# Stepwise mutation of a nanobody against a DUF1272 domain-containing protein

Target, a DUF1272 domain-containing protein: MLELRPNCECCDCDLPPDASHARICSFECTFCAACSEQKLGGLCPNCGGELLARPRRPASKLTDNPASTVRVNTPEGC

Starting nanobody, numbered sequentially along the chain: EVQLVESGGGLVQPGGSLRLSCAASGRTDSIFRTGWFRQAPGKGRELVASIILLNDHTYYPDSVEGRFTISRDNAKRMVYLQMNSLRAEDTAVYYCAAKDASDYRPGFDYWGQGTQVTVSS

Backbone model:
């Protein structure tokens, strides 16, 4: 199941499950659009793959399929 | 395995310039991103420049923007940091770091031993 991580790994800003500005790579590393454009050039700093808009989980599905609460913040990796 | 060796550090007066070099050896074919970090005594390590080798995208924090320039020479397996208009607060150990595409965990995978830069009159 796609993991909806709660924050940008670079700047630690919140990325709730309905955020329109969350970006992910194929390994689900998660960044905000600002960091993706400014720091990362549209590429995941961990795998080198593309960063694309994260699909939003429909609200009716979140109760039984909740977003992740595990924060990852690695400013030295950005 | 990749080894990184920094050179070019030293003592310089305020307003001066230094060029740091990072020589990479070993299995460098899968390195896709390099960066320069610095660490002053008693402080955390901070990124001062990065370059994505796939497309030459560069990033600099505000503290060094306009003064520092990262560049590379693929033929020599070298990454450089040109540091201009140096200030006392730039005094630190400078580290070269590299990210390997084969390891997708957060953070850089390889680090050099560091080179000291001291800006003092």
């Amino acid at each position: 199941m796609l993991e909806l991580r709660p924050n940008c790994e670079c700047c630690d800003c919140d990325l709730p499950p309905d955020a329109s500005h969350a970006r992910i790579c194929s390994f689900e590393c998660t960044f905000c659009a600002a960091c993706s454009e400014q720091k990362l050039g549209g590429l995941c700093p961990n795998c080198g793959g593309e960063l694309l808009a994260r699909p939003r989980r429909p609200a009716s599905k979140l109760t039984d399929n909740p977003a992740s609460t595990v924060r990852v913040n690695t400013p030295e990796g950005c | 395995e990749v080894q990184l060796v920094e050179s070019g550090g030293g003592l310089v007066q305020p307003g001066g310039s230094l060029r740091l070099s990072c020589a990479a050896s070993g299995r460098t074919d899968s390195i896709f991103r390099t960066g320069w970090f610095r660490q002053a005594p008693g402080k955390g390590r901070e990124l001062v420049a990065s370059i994505i080798l796939l497309n030459d995208h560069t990033y600099y924090p505000d503290s060094v923007e306009g003064r520092f320039t990262i560049s590379r020479d693929n033929a020599k397996r070298m990454v450089y940091l040109q540091m201009n208009s140096l200030r006392a607060e730039d005094t630190a150990v400078y580290y070269c770091a590299a990210k390997d595409a084969s390891d997708y965990r957060p953070g850089f995978d390889y680090w050099g031993q560091g080179t000291q830069v001291t800006v003092s009159s």

All structures and changes in binding described here were predicted by computation, and none was measured.

Step 1. The binder bearing Ile52 to Phe, in CDR2, was predicted to engage the target far more tightly than the starting design. Ile52 had rested on target Leu40, whereas the phenyl ring also reached Leu43, Cys44 and Pro45. The larger, flat side chain probably covered a nonpolar patch that isoleucine had left mostly open. Although binder Phe108 lost its packing against target Glu76, this variant became the parent.

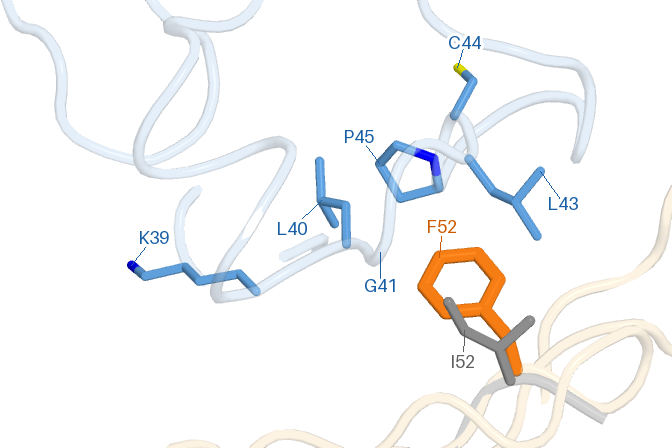
Ile52 to Phe beside target Leu40, Leu43, Cys44 and Pro45, with the old side chain in gray, the new one in orange and target residues in blue. These views use one predicted model apiece and draw its polar contacts as dashes; the discussion ignores those that don't recur across predictions.

Step 2. The variant combining Phe32 to Leu in CDR1 with Ser50 to Val in CDR2 was classed as lowering predicted affinity. Phe32 had lain along the target loop from Pro45 to Gly48, of which leucine retained only Cys47 and Gly48. Binder position 50 stayed marginal, grazing target Lys39 as serine and Cys78 as valine. Reduced loop coverage was a plausible cause, but this step could not separate the mutations, and neither was kept.

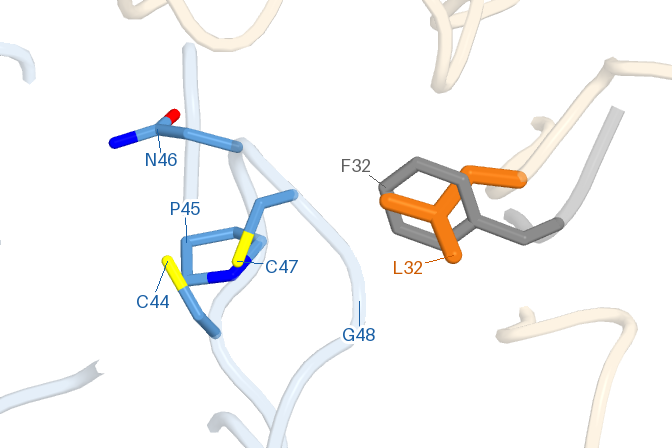
Phe32 to Leu beside target Pro45, Asn46, Cys47 and Gly48.

Step 3. The computed effect of Phe32 to Leu alone was to weaken binding. Leucine held only target Gly48, and binder Leu54 came away from target Leu43, while binder Phe108 regained Glu76. The mutation was thus unfavorable even without Val50, probably because a branched side chain could not span the loop as the aromatic face did. Phe32 was retained.

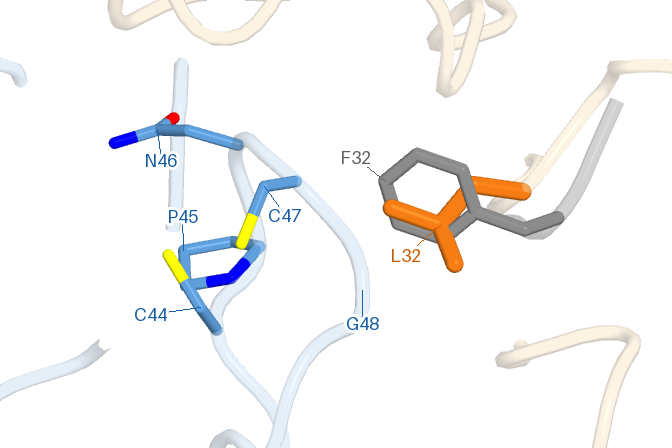
Phe32 to Leu, made alone, beside the target segment from Cys44 to Gly48.

Step 4. The Tyr59 to Asp variant, altered in CDR2, was expected to bind on par with the parent. Aspartate preserved the packing on target Lys39 and added a salt bridge to it, and binder His57 gained a hydrogen bond to the Lys39 backbone. However, the salt bridge from binder framework Arg45 to target Glu76 disappeared. The gains and the loss may have offset each other, and the parent stayed in place.

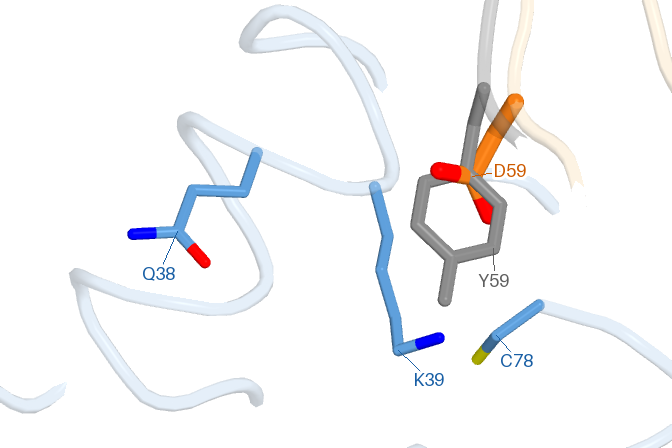
Tyr59 to Asp with target Gln38, Lys39 and Cys78.

Step 5. When Arg105 to Ser was applied in CDR3, predicted binding persisted essentially unchanged. Both residues only brushed target Asn46, so the long, positively charged side chain appeared to contribute little to the interface. The mutation was not carried forward.

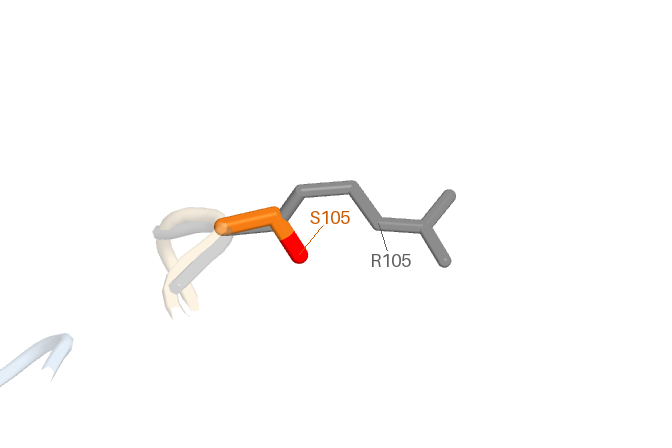
Arg105 to Ser, with no target residue near enough to be drawn.

Step 6. Phe108 to Gln, in CDR3, left the modelled interaction about as strong as before. In the parent, the ring made only glancing contact with target Glu76 and Gly77. Glutamine formed a hydrogen bond to the Glu76 backbone, and binder Trp111 settled against the same residue. These additions brought no net benefit, perhaps because a polar group must give up bonds to water to make new ones. Phe108 was kept.

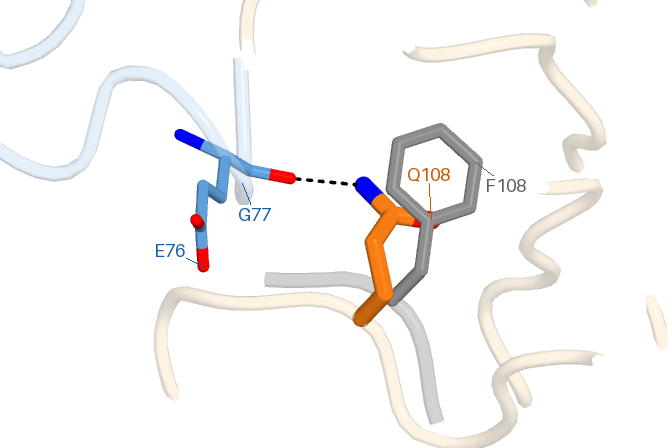
Phe108 to Gln beside target Glu76 and Gly77.

Step 7. The binder bearing Arg33 to Asn, in CDR1, was predicted to hold the target far less tightly than the parent. Arginine had packed against target Pro45 and Cys78 and hydrogen-bonded to the backbone of Gly77 and Cys78, at the end of the chain. Asparagine merely skimmed Pro45, apparently too short to reach that terminal backbone. Binder Leu54 also lost target Leu43, and a new bond from binder His57 to the Lys39 backbone did not compensate. The mutation was discarded.

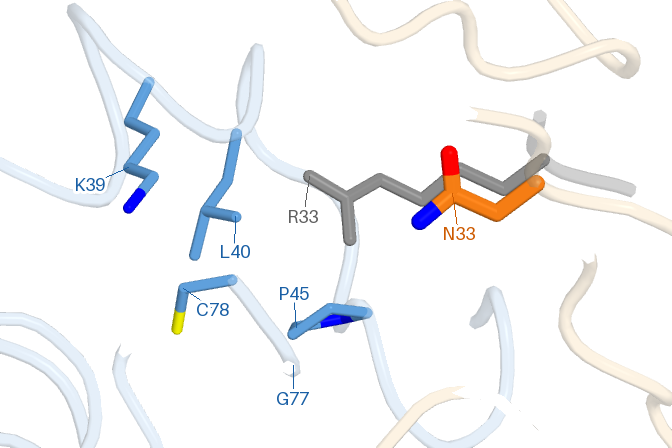
Arg33 to Asn with target Pro45, Gly77 and Cys78.

Step 8. Variant Tyr59 to Ile was computed to be affinity-lowering. Isoleucine touched target Leu40 as well as Lys39, binder Leu47 met target Cys78, and binder His57 bonded to the Lys39 backbone. Against this, binder Phe52 lost Leu40, Arg33 lost its hydrogen bond to Cys78, and Arg45 lost its salt bridge to Glu76. Because the salt bridge had also gone with Asp59 at no net cost, the disturbance of Phe52 and Arg33 seemed the likelier explanation. Tyr59 remained.

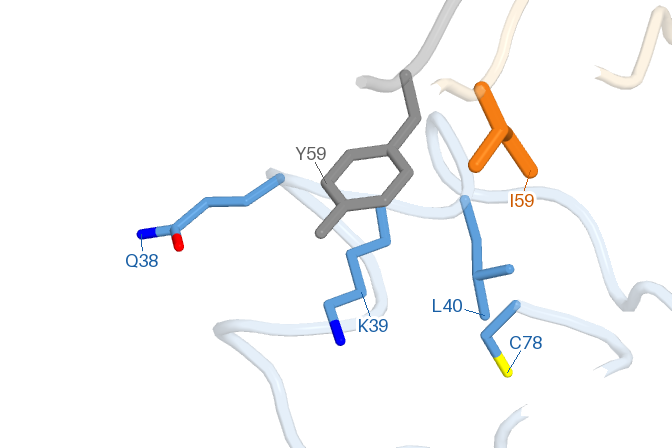
Tyr59 to Ile with target Lys39, Leu40 and Cys78.

Step 9. The predicted effect of Phe52 to Tyr was to leave binding much as it was. The ring still covered target Leu40, Leu43 and Pro45, and it exchanged the Cys44 contact for a hydrogen bond to the Leu43 backbone. The site evidently accommodated a hydroxyl on a ring of the same size, but without advantage, so Phe52 was retained.

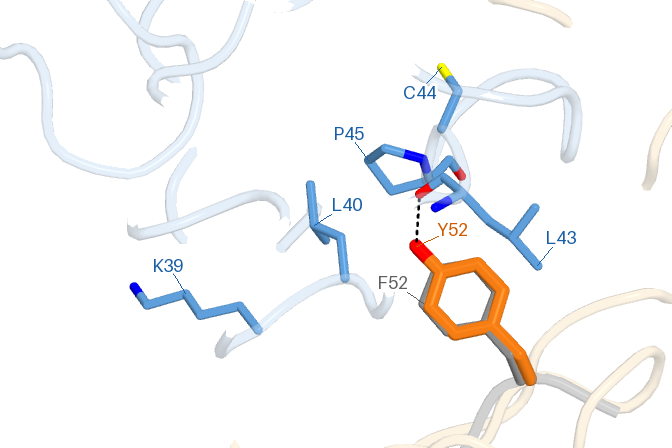
Phe52 to Tyr beside target Leu40, Leu43, Cys44 and Pro45.

Step 10. The Phe52 to Trp variant was expected to bind more weakly than the parent. Like tyrosine, tryptophan kept target Leu40, Leu43 and Pro45 and lost Cys44, but it supplied no hydrogen bond in return. Nearby, binder Leu54 left Leu43 and binder His57 lost its bond to the backbone of target Gln38. The indole may have been too bulky to fit without displacing its CDR2 neighbors, and it was not adopted.

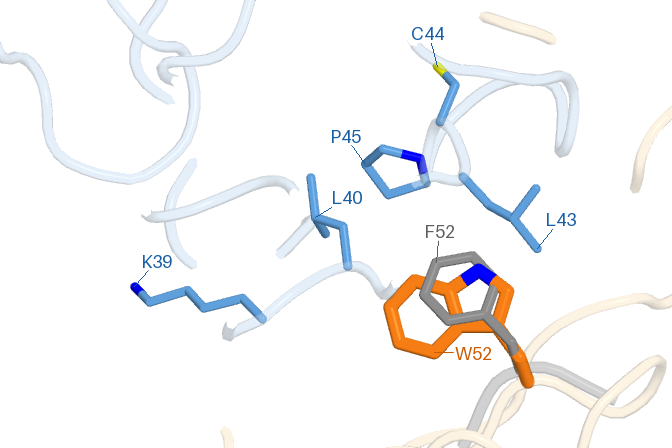
Phe52 to Trp beside target Leu40, Leu43, Cys44 and Pro45.

Step 11. With Tyr104 to Ile applied in CDR3, modelled binding strengthened. Both side chains packed against target Phe27 and Cys47, so the contacts alone did not explain the gain. A compact, wholly nonpolar residue may have suited this hydrophobic spot better than a phenol. The variant, carrying Phe52 and Ile104, became the parent.

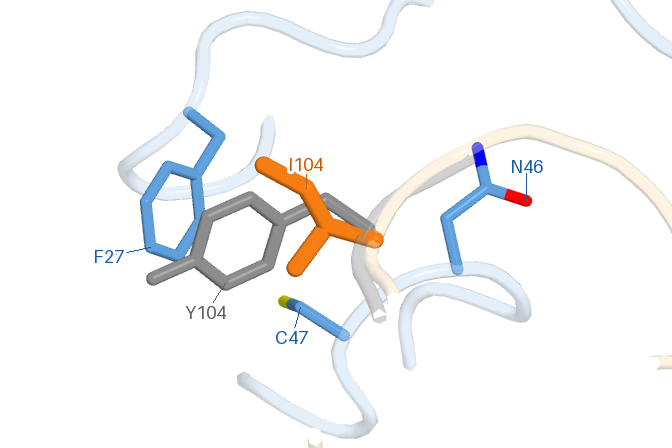
Tyr104 to Ile beside target Phe27, Asn46 and Cys47.

Step 12. Owing to Tyr59 to Met, the predicted interaction was severely undermined. Methionine still lay against target Lys39, and binder His57 gained a bond to that residue's backbone. Binder Arg33, however, lost both its packing and its hydrogen bond with target Cys78, and the salt bridge from binder Arg45 to Glu76 broke. As with isoleucine, the harm may have arisen indirectly, through a looser hold on the target's C-terminus. The parent was unchanged.

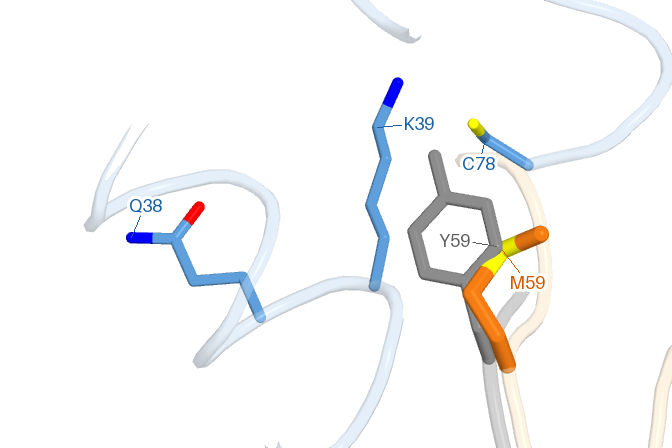
Tyr59 to Met with target Gln38, Lys39 and Cys78.

Step 13. The binder bearing Arg105 to Ser, now alongside Ile104, was predicted to engage the target about as tightly as the parent. Either side chain again made only fleeting contact with target Asn46, consistent with a peripheral position. Arg105 was left in place.

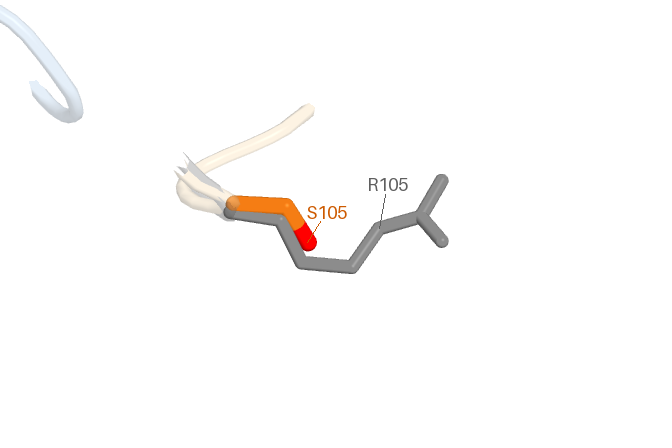
Arg105 to Ser in the Ile104 background, with no target residue close enough to be shown.

Step 14. Variant Gly107 to Thr, in CDR3, was classed as reducing predicted affinity. Glycine had lightly touched target Asn46, Thr74 and Gly77, whereas threonine made no stable contact. Binder Pro106 also lost Asn46, and binder Arg45 lost its salt bridge to Glu76. Glycine permits backbone angles and close approaches that a β-branched residue does not, so threonine may have reshaped the loop. It was not kept.

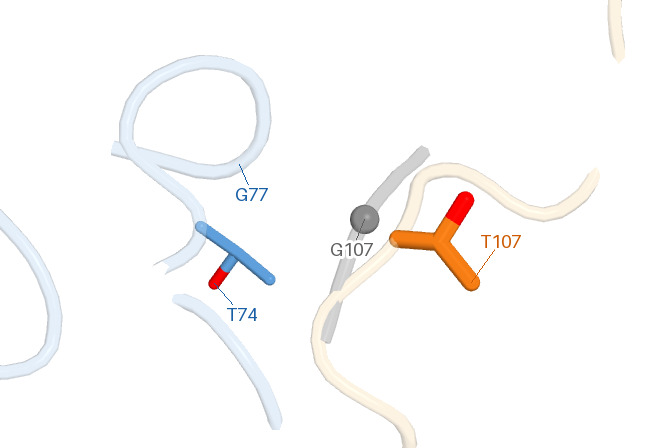
Gly107 to Thr near target Thr74 and Gly77.

Step 15. The computed effect of Lys99 to His, in CDR3, was to weaken binding greatly. Lysine had packed against target Asn46, and histidine replaced this with hydrogen bonds to the backbone of Pro45 and Asn46. The contacts did not readily account for so large a loss, although the length, flexibility or charge of lysine may have mattered. Lys99 was retained.

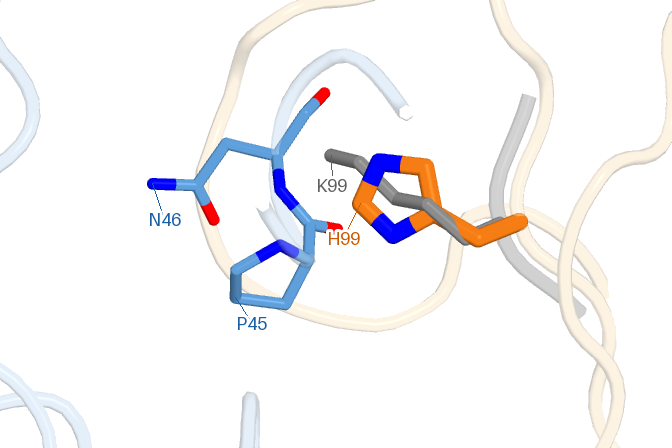
Lys99 to His beside target Pro45 and Asn46.

Step 16. The Tyr59 to Asp variant of the Ile104 parent was expected to show binding comparable to that parent. The salt bridge to target Lys39 and the bond from binder His57 to its backbone reappeared, again with loss of the bridge between binder Arg45 and target Glu76. Binder Arg33 stopped packing on Cys78 but kept its hydrogen bond there, which distinguished aspartate from isoleucine and methionine. The mutation was not adopted.

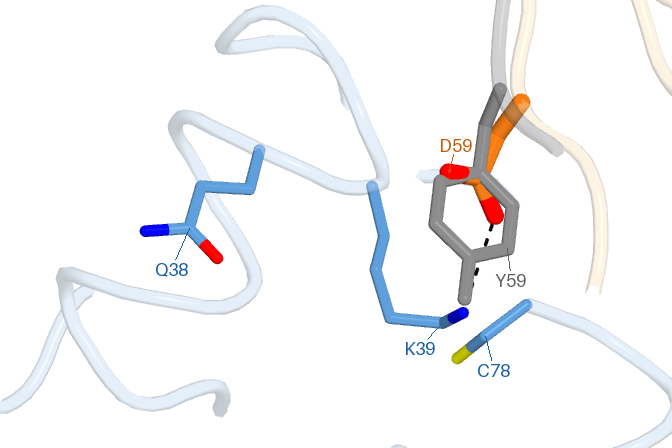
Tyr59 to Asp in the Ile104 background, with target Gln38, Lys39 and Cys78.

Step 17. When His57 to Trp was applied in CDR2, predicted binding stayed about level. Histidine had hydrogen-bonded to the backbone of target Gln38 and Gly41, whereas tryptophan bonded to that of Lys39, and both packed on Leu40 and Gly41. Binder Leu54 lost target Leu43, and binder Asn55 lost its bond to the Gly41 backbone. This particular hydrogen-bond pattern therefore seemed replaceable, but the parent was kept.

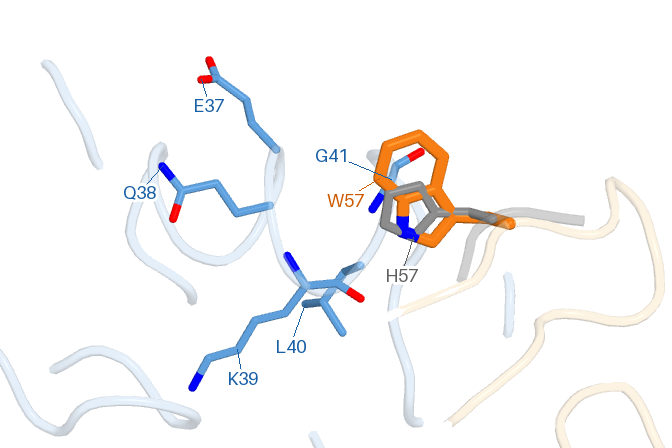
His57 to Trp beside target Gln38, Lys39, Leu40 and Gly41.

Step 18. Owing to His57 to Phe together with Tyr59 to Trp, the modelled interaction was reinforced. Phe57 gave up the hydrogen bonds of histidine and lay across target Gln38, Lys39, Leu40 and Gly41, where a helix ends, while Trp59 maintained the packing on Lys39. Binder Leu54 and Asn55 lost the same contacts as in step 17, and Arg33 lost its packing on Cys78 while keeping its hydrogen bonds. Broader aromatic coverage plausibly outweighed these losses, though neither mutation was tested alone. The double mutant became the parent.

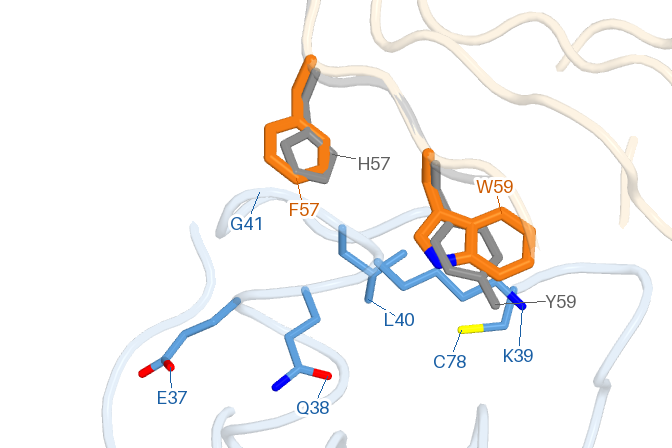
His57 to Phe and Tyr59 to Trp beside target Gln38, Lys39, Leu40 and Gly41.

Step 19. The binder bearing the reversion Phe52 to Ile was predicted to engage the target less tightly than the parent. Isoleucine touched only target Leu43, giving up Leu40, Cys44 and Pro45. The new aromatic residues at binder positions 57 and 59 had apparently not made this ring redundant, and Phe52 was kept.

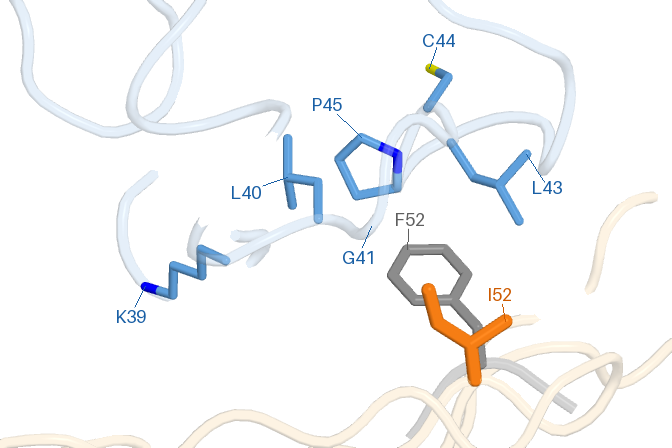
Phe52 to Ile beside target Leu40, Leu43, Cys44 and Pro45.

The best design overall was that of step 18, which carried Ile52 to Phe, His57 to Phe, Tyr59 to Trp and Tyr104 to Ile. Its interface was modelled with confidence, and it was predicted to bind far more strongly than the starting nanobody.

Final sequence: EVQLVESGGGLVQPGGSLRLSCAASGRTDSIFRTGWFRQAPGKGRELVASIFLLNDFTWYPDSVEGRFTISRDNAKRMVYLQMNSLRAEDTAVYYCAAKDASDIRPGFDYWGQGTQVTVSS

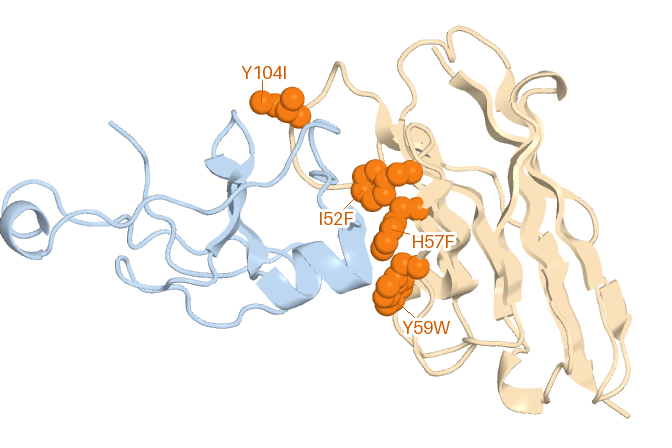
The whole final complex, with the target in pale blue, the binder in pale orange and the side chains that differ from the start as orange spheres.

Against this target, the predictions favored broad nonpolar coverage from Gln38 to Gly48. Binder position 52 was best served by phenylalanine or tyrosine over target Leu40, Leu43 and Pro45, with isoleucine apparently too small and tryptophan too large. Phenylalanine was preferred to leucine at position 32, Phe57 and Trp59 were favored as a pair around target Lys39, and isoleucine was preferred to tyrosine at position 104, against target Phe27 and Cys47.

The predictions also favored keeping binder Arg33 bonded to the target's terminal backbone, Lys99 against target Asn46, and glycine at position 107. Framework Phe37 and Arg45 met target Glu76 in the final model but were never varied, while positions 105 and 108 tolerated the polar replacements tried. The changes to avoid were shortening Arg33, placing histidine at 99 or threonine at 107, and introducing isoleucine or methionine at 59. New hydrogen bonds or salt bridges at the mutated position did not by themselves improve predicted binding, and every gain came with hydrophobic side chains that left the Arg33 hydrogen bonds intact.